The target is a DUF1508 domain-containing protein from Clostridiaceae, possibly just one domain of it, and the binder is a nanobody.

Target sequence: MAFFQVKLNPSGRFYFVFCHQEDFSMVSRSYADRAQLEESIVQLRKFSDLYEIIDRHPPAFYPCFLIHKECSGQVFFQAYGLKGDLIMTSMPFHTLAECQKAIAALKQRAKDSKVQDLT

Starting nanobody: EVQLVESGGGLVQAGESLRLSCAASGSLAGSIRYGWYRQPPGKQREGVAAINSKGITIYAESVKGRFAISKANAKNTVYLQMNSLRPEDTAVYYCKVSRTFSGYWGQGTQVTVSS

All structures and binding effects here come from computer prediction, not experiment. Numbering is sequential along each chain and follows no antibody scheme.

At the start, the nanobody's Arg33 (CDR1) and Lys96 (CDR3) form salt bridges with target Glu52, which framework Tyr37 hydrogen-bonds. In CDR2, Asn52 hydrogen-bonds to target Asp49, while Ile56 and Ile58 rest on a hydrophobic patch around target Phe47 and Leu50. CDR3's Phe101 reaches toward the helix bearing target Gln100. Each mutant is compared with the baseline, the best design so far.

Problem: Ala50 in CDR2 grazes target Leu50 and Phe61. What does Ala50Asp do?

Solution: The modelled interface deteriorates sharply, and the mutant cannot be placed with confidence. Burying a carboxylate beside greasy side chains probably costs too much lost hydration.

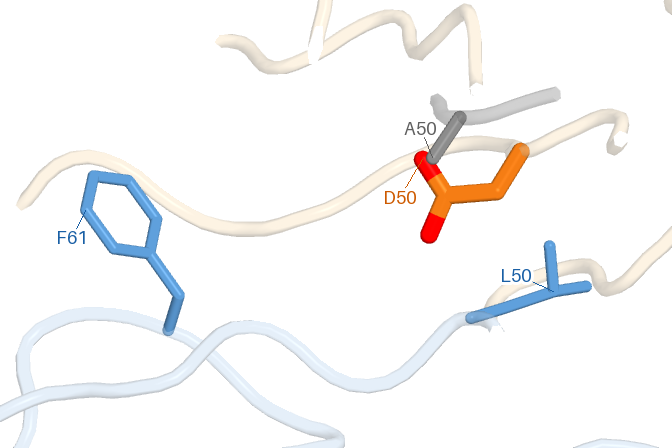
Ala50Asp beside target Leu50 and Phe61, with the old side chain gray, the new one orange and target residues blue. Throughout, dashed lines are the polar contacts of just the one model drawn; the text goes by what most predictions agree on, which may be fewer bonds.

Problem: Phe101 packs against target Ile53, Gln100 and Ile103. How does Phe101Leu fare?

Solution: Predicted affinity holds about level, so the baseline stays. Leucine keeps Ile53 and Gln100 but misses Ile103, suggesting that the aromatic ring is dispensable.

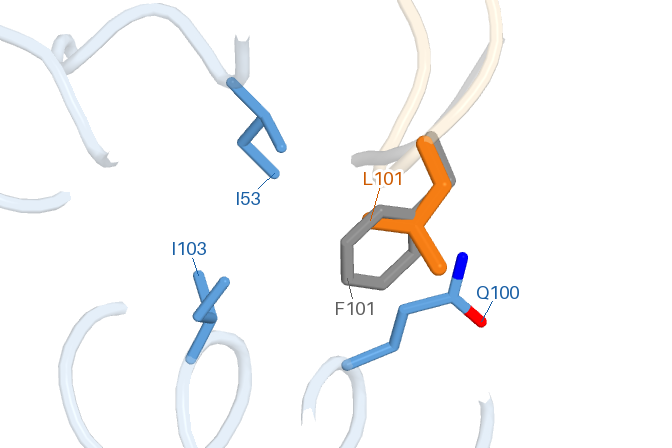
Phe101Leu with target Ile53, Gln100 and Ile103.

Problem: Against those same neighbours, what happens with Phe101Asp?

Solution: Predicted affinity decreases steeply, and no reliable pose emerges. A short, charged side chain likely cannot cover the nonpolar surface that phenylalanine and leucine do.

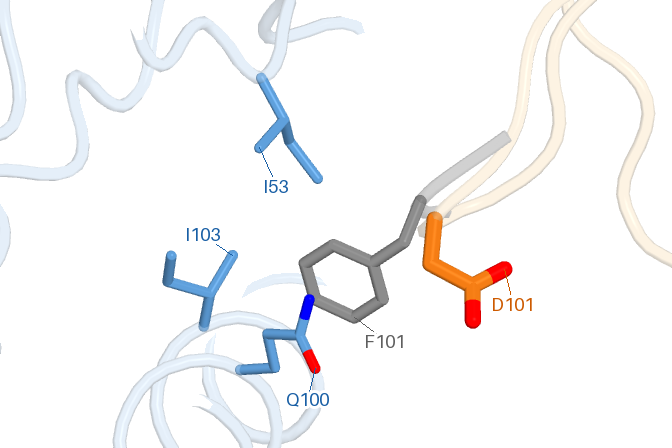
Phe101Asp overlaid on the earlier pose, with target Ile53, Gln100 and Ile103.

Problem: Thr100 in CDR3 only brushes target Ile53 and Lys107. What follows from Thr100Ile?

Solution: The modelled interface improves, and this mutant becomes the baseline. Isoleucine packs on target Ala104 and Gln108, plausibly because replacing a hydroxyl with more hydrocarbon suits this helix face. Elsewhere, binder Asn52 gains packing on target Asp49 and binder Ile56 on target Lys46, while binder Lys54 eases away from the like charge of target Lys111. Binder Phe101 leaves target Ile53, and framework Gly47 loses a backbone hydrogen bond to target Ala60.

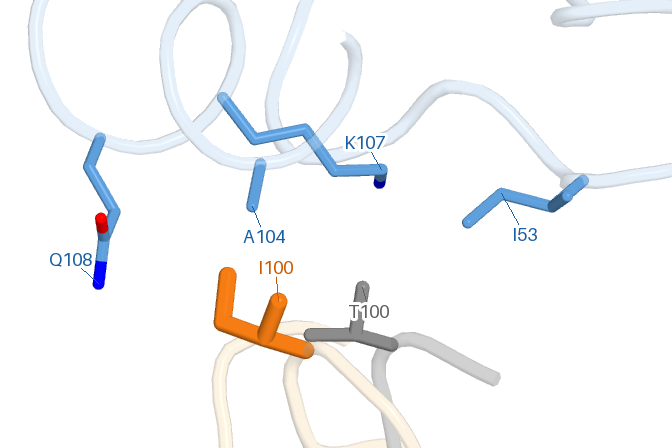
Thr100Ile with target Ile53, Ala104, Lys107 and Gln108.

Problem: Ile56 now lies against target Lys46 and Phe47. What is the effect of Ile56Asp?

Solution: Predicted affinity decreases. Aspartate merely skims target Leu50 and forms no salt bridge with Lys46, so the swap seems to surrender packing for nothing.

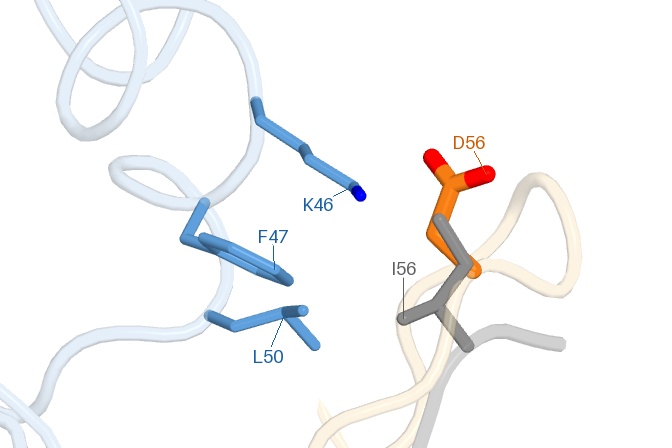
Ile56Asp with target Lys46, Phe47 and Leu50.

Problem: Lys54 in CDR2 makes slight contact with target Lys111. How does the charge reversal Lys54Asp turn out?

Solution: The modelled interface deteriorates. Aspartate forms a salt bridge with Lys111 but also sits near target Asp49, and repulsion may outweigh the gain. Binder Gly47 regains its backbone bond, while binder Asn52 and Ile56 lose their packing on target Asp49 and Lys46, respectively.

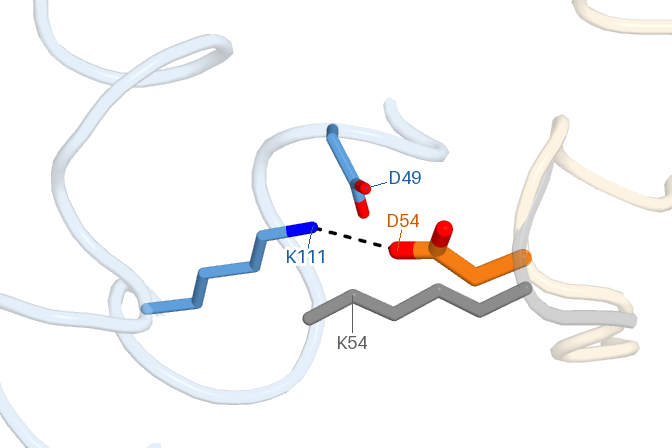
Lys54Asp with target Asp49 and Lys111.

Problem: What if Ile56, resting on target Lys46 and Phe47, is shortened by Ile56Val?

Solution: There is little change in predicted affinity, and the baseline stands. Valine packs on target Phe47 and Leu50, so a smaller hydrophobic side chain apparently suffices.

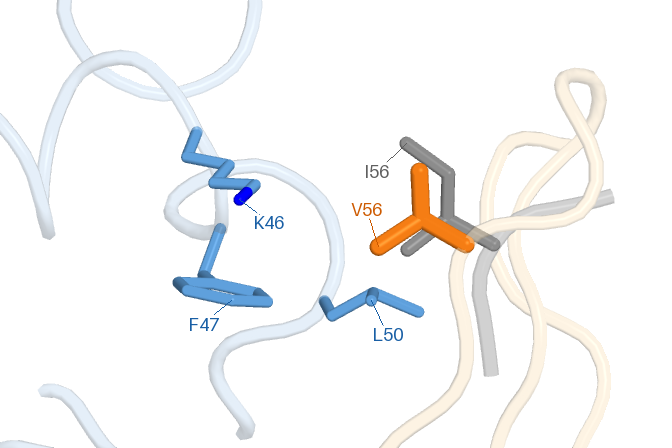
Ile56Val with target Lys46, Phe47 and Leu50.

Problem: In this baseline, Phe101 contacts target Gln100 and Ala104. What does Phe101Glu bring?

Solution: A large decrease in predicted affinity. Glutamate scarcely reaches Ala104. Since aspartate also fares badly here, the trouble is probably negative charge rather than length.

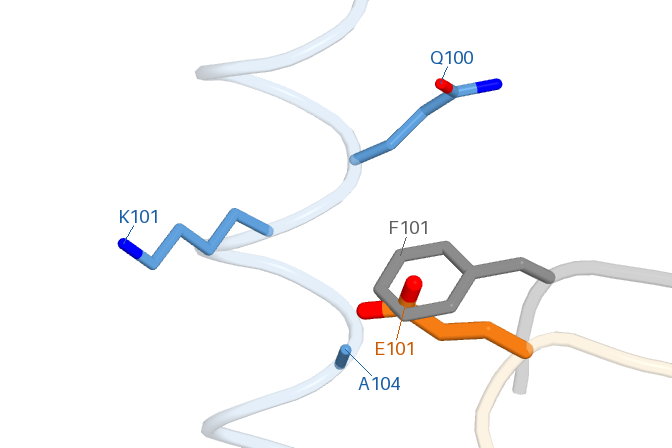
Phe101Glu with target Gln100, Lys101 and Ala104.

Problem: Binder Asn52 hydrogen-bonds to target Asp49 and packs on it and on Leu50. What comes of Asn52Gln?

Solution: The modelled interface deteriorates badly, leaving no trustworthy pose. The amide is retained, but an extra methylene may push it out of position in a tight space.

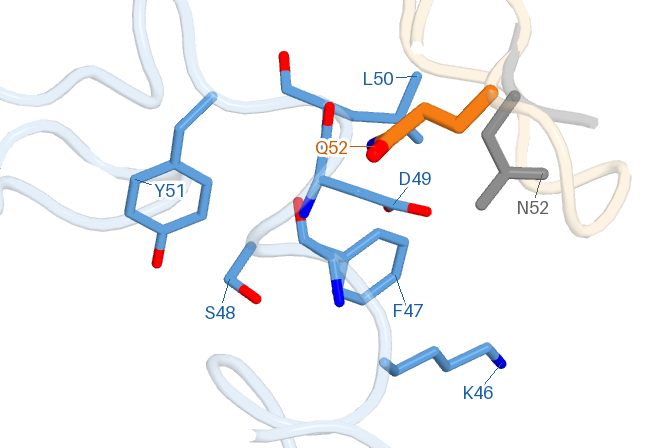
Asn52Gln overlaid on the earlier pose, with target Lys46 through Tyr51.

Problem: With Ile100 beside it, Phe101 rests on target Gln100 and Ala104. How does Phe101Leu fare in this setting?

Solution: Predicted affinity increases, and the mutant is carried forward as the baseline. Leucine touches the same residues, so the contacts do not explain the gain. The swap was neutral next to Thr100, which suggests that the neighbouring isoleucine changes what fits best.

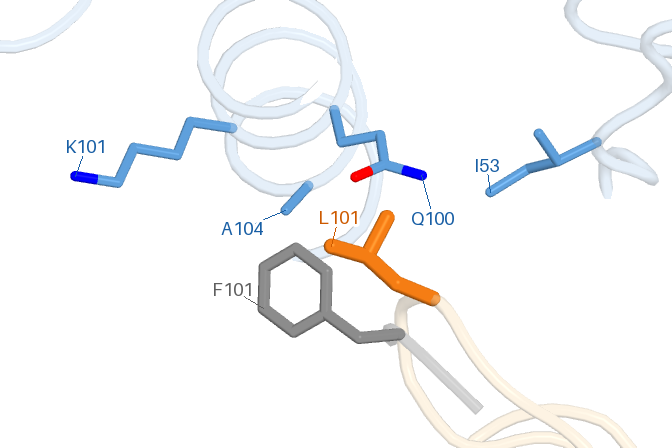
Phe101Leu with target Ile53, Gln100, Lys101 and Ala104.

Problem: Binder Ile100 sits on target Ala104 and Gln108. What does Ile100Asp do?

Solution: The modelled interface deteriorates. Aspartate only grazes target Ile53 and Gln100. Binder Arg33 loses its salt bridge, and binder Leu101 and Asn52 lose packing on target Ala104 and Asp49. Binder Tyr37 and Ala50 gain some packing, but binder Lys54 again nears target Lys111. Removing a hydrophobic anchor seems to shift the whole nanobody.

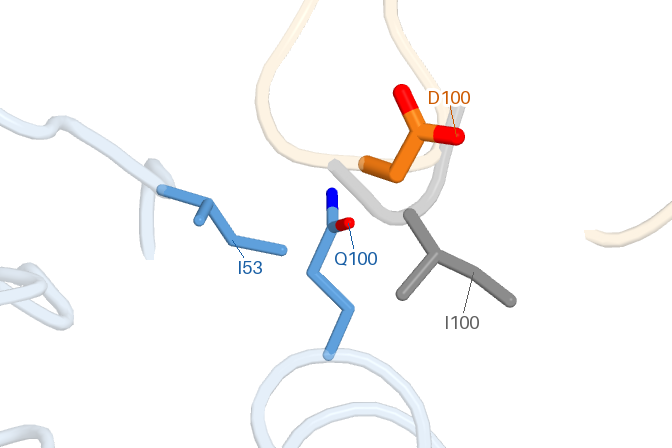
Ile100Asp with target Ile53 and Gln100, the old binder overlaid on the new pose.

Problem: Arg33 packs on target Leu50, hydrogen-bonds to its backbone and pairs with target Glu52. What results from Arg33His?

Solution: Predicted affinity decreases greatly. Histidine still touches Leu50 and hydrogen-bonds to the backbone of target Asp49, but the salt bridge is gone, probably because histidine is shorter and mostly uncharged. Binder Tyr37 and Lys96 gain packing on Glu52, while binder Ile56 slips off Leu50.

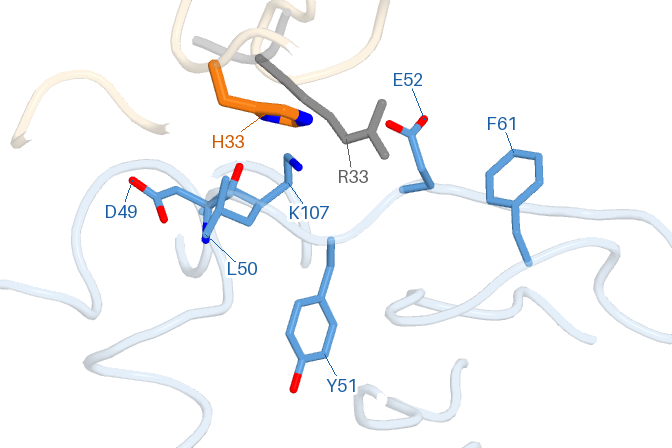
Arg33His with target Asp49, Leu50, Tyr51, Glu52, Phe61 and Lys107.

Problem: Ile32 in CDR1 leans on target Asp49 and Lys107. How does the isomer swap Ile32Leu perform?

Solution: The modelled interface deteriorates. Leucine makes no lasting target contact, suggesting that isoleucine's branching near the backbone matters. Binder Ile100 picks up target Lys107, but binder Asn52 stops packing on Asp49.

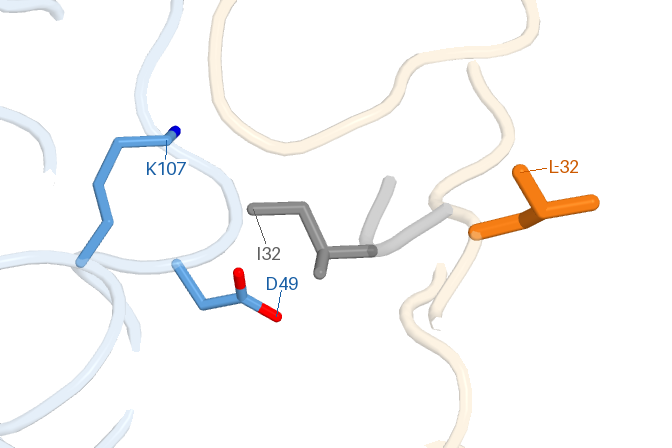
Ile32Leu with target Asp49 and Lys107.

Problem: With Leu101 in place, Lys54 still just brushes target Lys111. What does Lys54Asp do now?

Solution: Predicted affinity decreases, this time by a wide margin. Aspartate again bridges to Lys111 while crowding the like charge of target Asp49. That repulsion remains the likely cause, though the contacts leave the larger penalty unexplained.

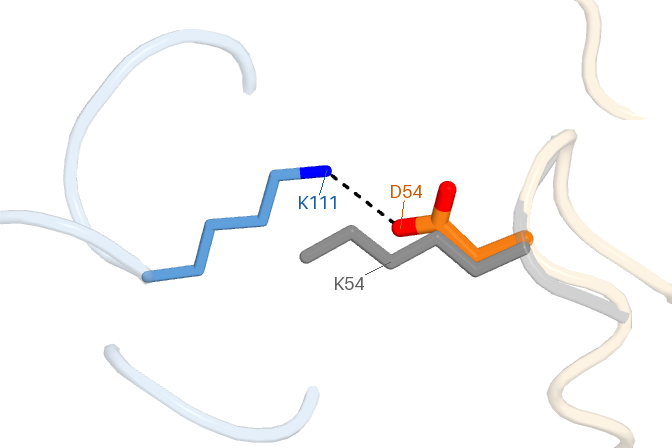
Lys54Asp with target Lys111.

Problem: Ile56 here covers target Lys46, Phe47 and Leu50. What is the effect of Ile56Leu?

Solution: The modelled interface is essentially unchanged, and the baseline is kept. Leucine preserves these contacts. Taken with valine and aspartate, this suggests that hydrophobicity matters more here than exact shape.

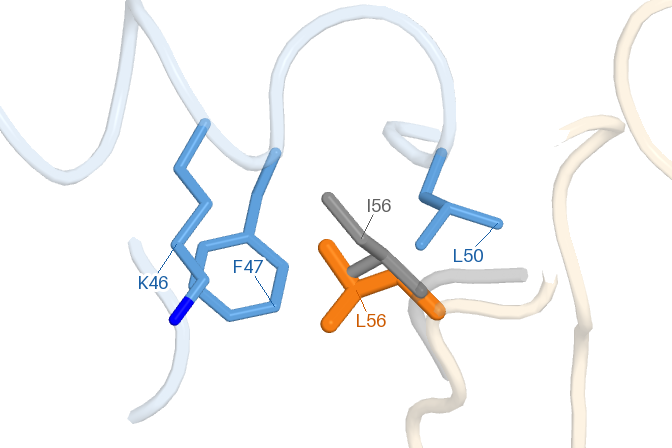
Ile56Leu with target Lys46, Phe47 and Leu50.

Problem: Binder Asn52 still nestles against target Asp49 and Leu50, hydrogen-bonding to the former. What happens with Asn52His?

Solution: Predicted affinity decreases drastically, and the binder finds no convincing placement. Like glutamine, histidine can donate a hydrogen bond but is bigger than asparagine, so limited room is a plausible explanation for both.

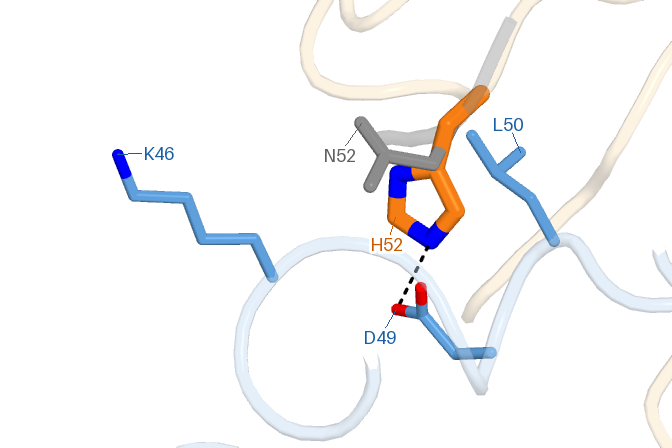
Asn52His with target Lys46, Asp49 and Leu50.

Problem: Arg33 links target Leu50 and Glu52 through packing, a hydrogen bond and a salt bridge. What does Arg33Met do?

Solution: The modelled interface deteriorates severely. Methionine keeps the Leu50 packing but neither polar interaction. Binder Tyr37 gains packing on Glu52, and binder Ile58 loses target Phe47. Together with histidine, this points to arginine's charged tip as the key feature.

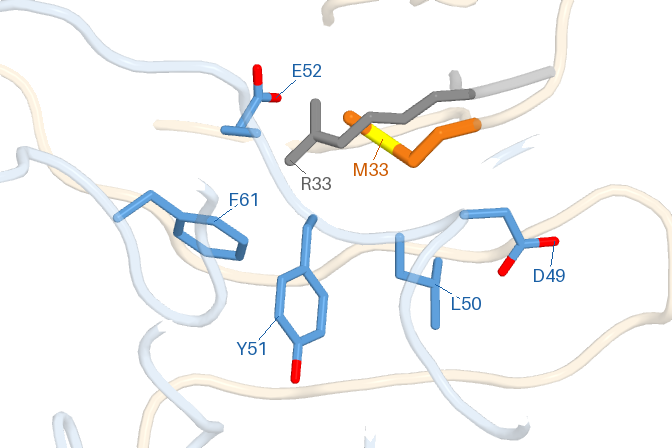
Arg33Met with target Asp49, Leu50, Tyr51, Glu52 and Phe61.

Problem: Ile58 spans target Phe47, Leu50, Phe61 and Pro63. How does Ile58Val fare?

Solution: Predicted affinity decreases. Valine keeps Phe61 and Pro63 and touches target Leu82, but loses Phe47 and Leu50. It is probably too short to span the patch.

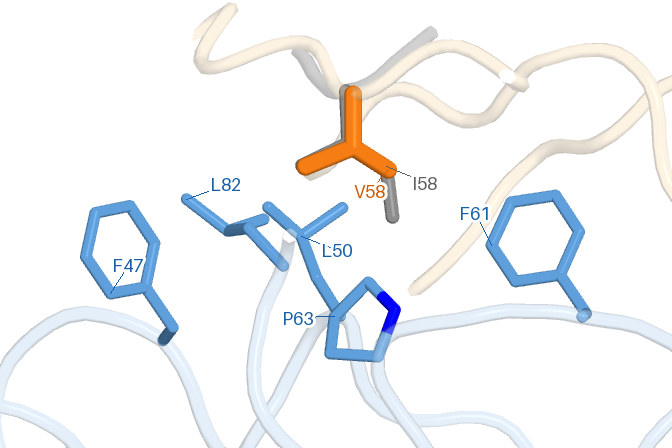
Ile58Val with target Phe47, Leu50, Phe61, Pro63 and Leu82.

The best design overall carries Thr100Ile and Phe101Leu. It is predicted to bind far better than the starting nanobody, with moderate confidence in the modelled interface.

Final nanobody: EVQLVESGGGLVQAGESLRLSCAASGSLAGSIRYGWYRQPPGKQREGVAAINSKGITIYAESVKGRFAISKANAKNTVYLQMNSLRPEDTAVYYCKVSRILSGYWGQGTQVTVSS

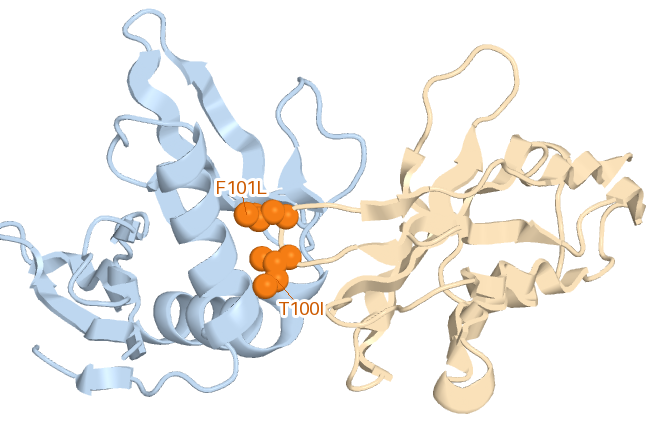
The final complex, with the target pale blue, the binder pale orange and side chains that differ from the start as orange spheres.

For this target, the predictions favor a polar core flanked by hydrophobic packing. In the core, binder Arg33 supplies a long, positive side chain for target Glu52 and the Leu50 backbone, and the compact amide of binder Asn52 meets target Asp49. Binder Tyr37 and Lys96 also engage Glu52, though neither was varied.

Around that core, they favor isoleucine at binder position 58 for the patch of target Phe47, Leu50, Phe61 and Pro63, and isoleucine at 32 against target Asp49 and Lys107. Binder position 56 accepts isoleucine, valine or leucine. The target helix bearing Gln100, Ala104 and Gln108 is best served by binder Ile100 with Leu101.

The predictions argue against acidic side chains at binder positions 50, 54, 56, 100 and 101, even where a salt bridge is available. They also disfavor enlarging Asn52, shortening Ile58, rebranching Ile32 or giving up the charge of Arg33.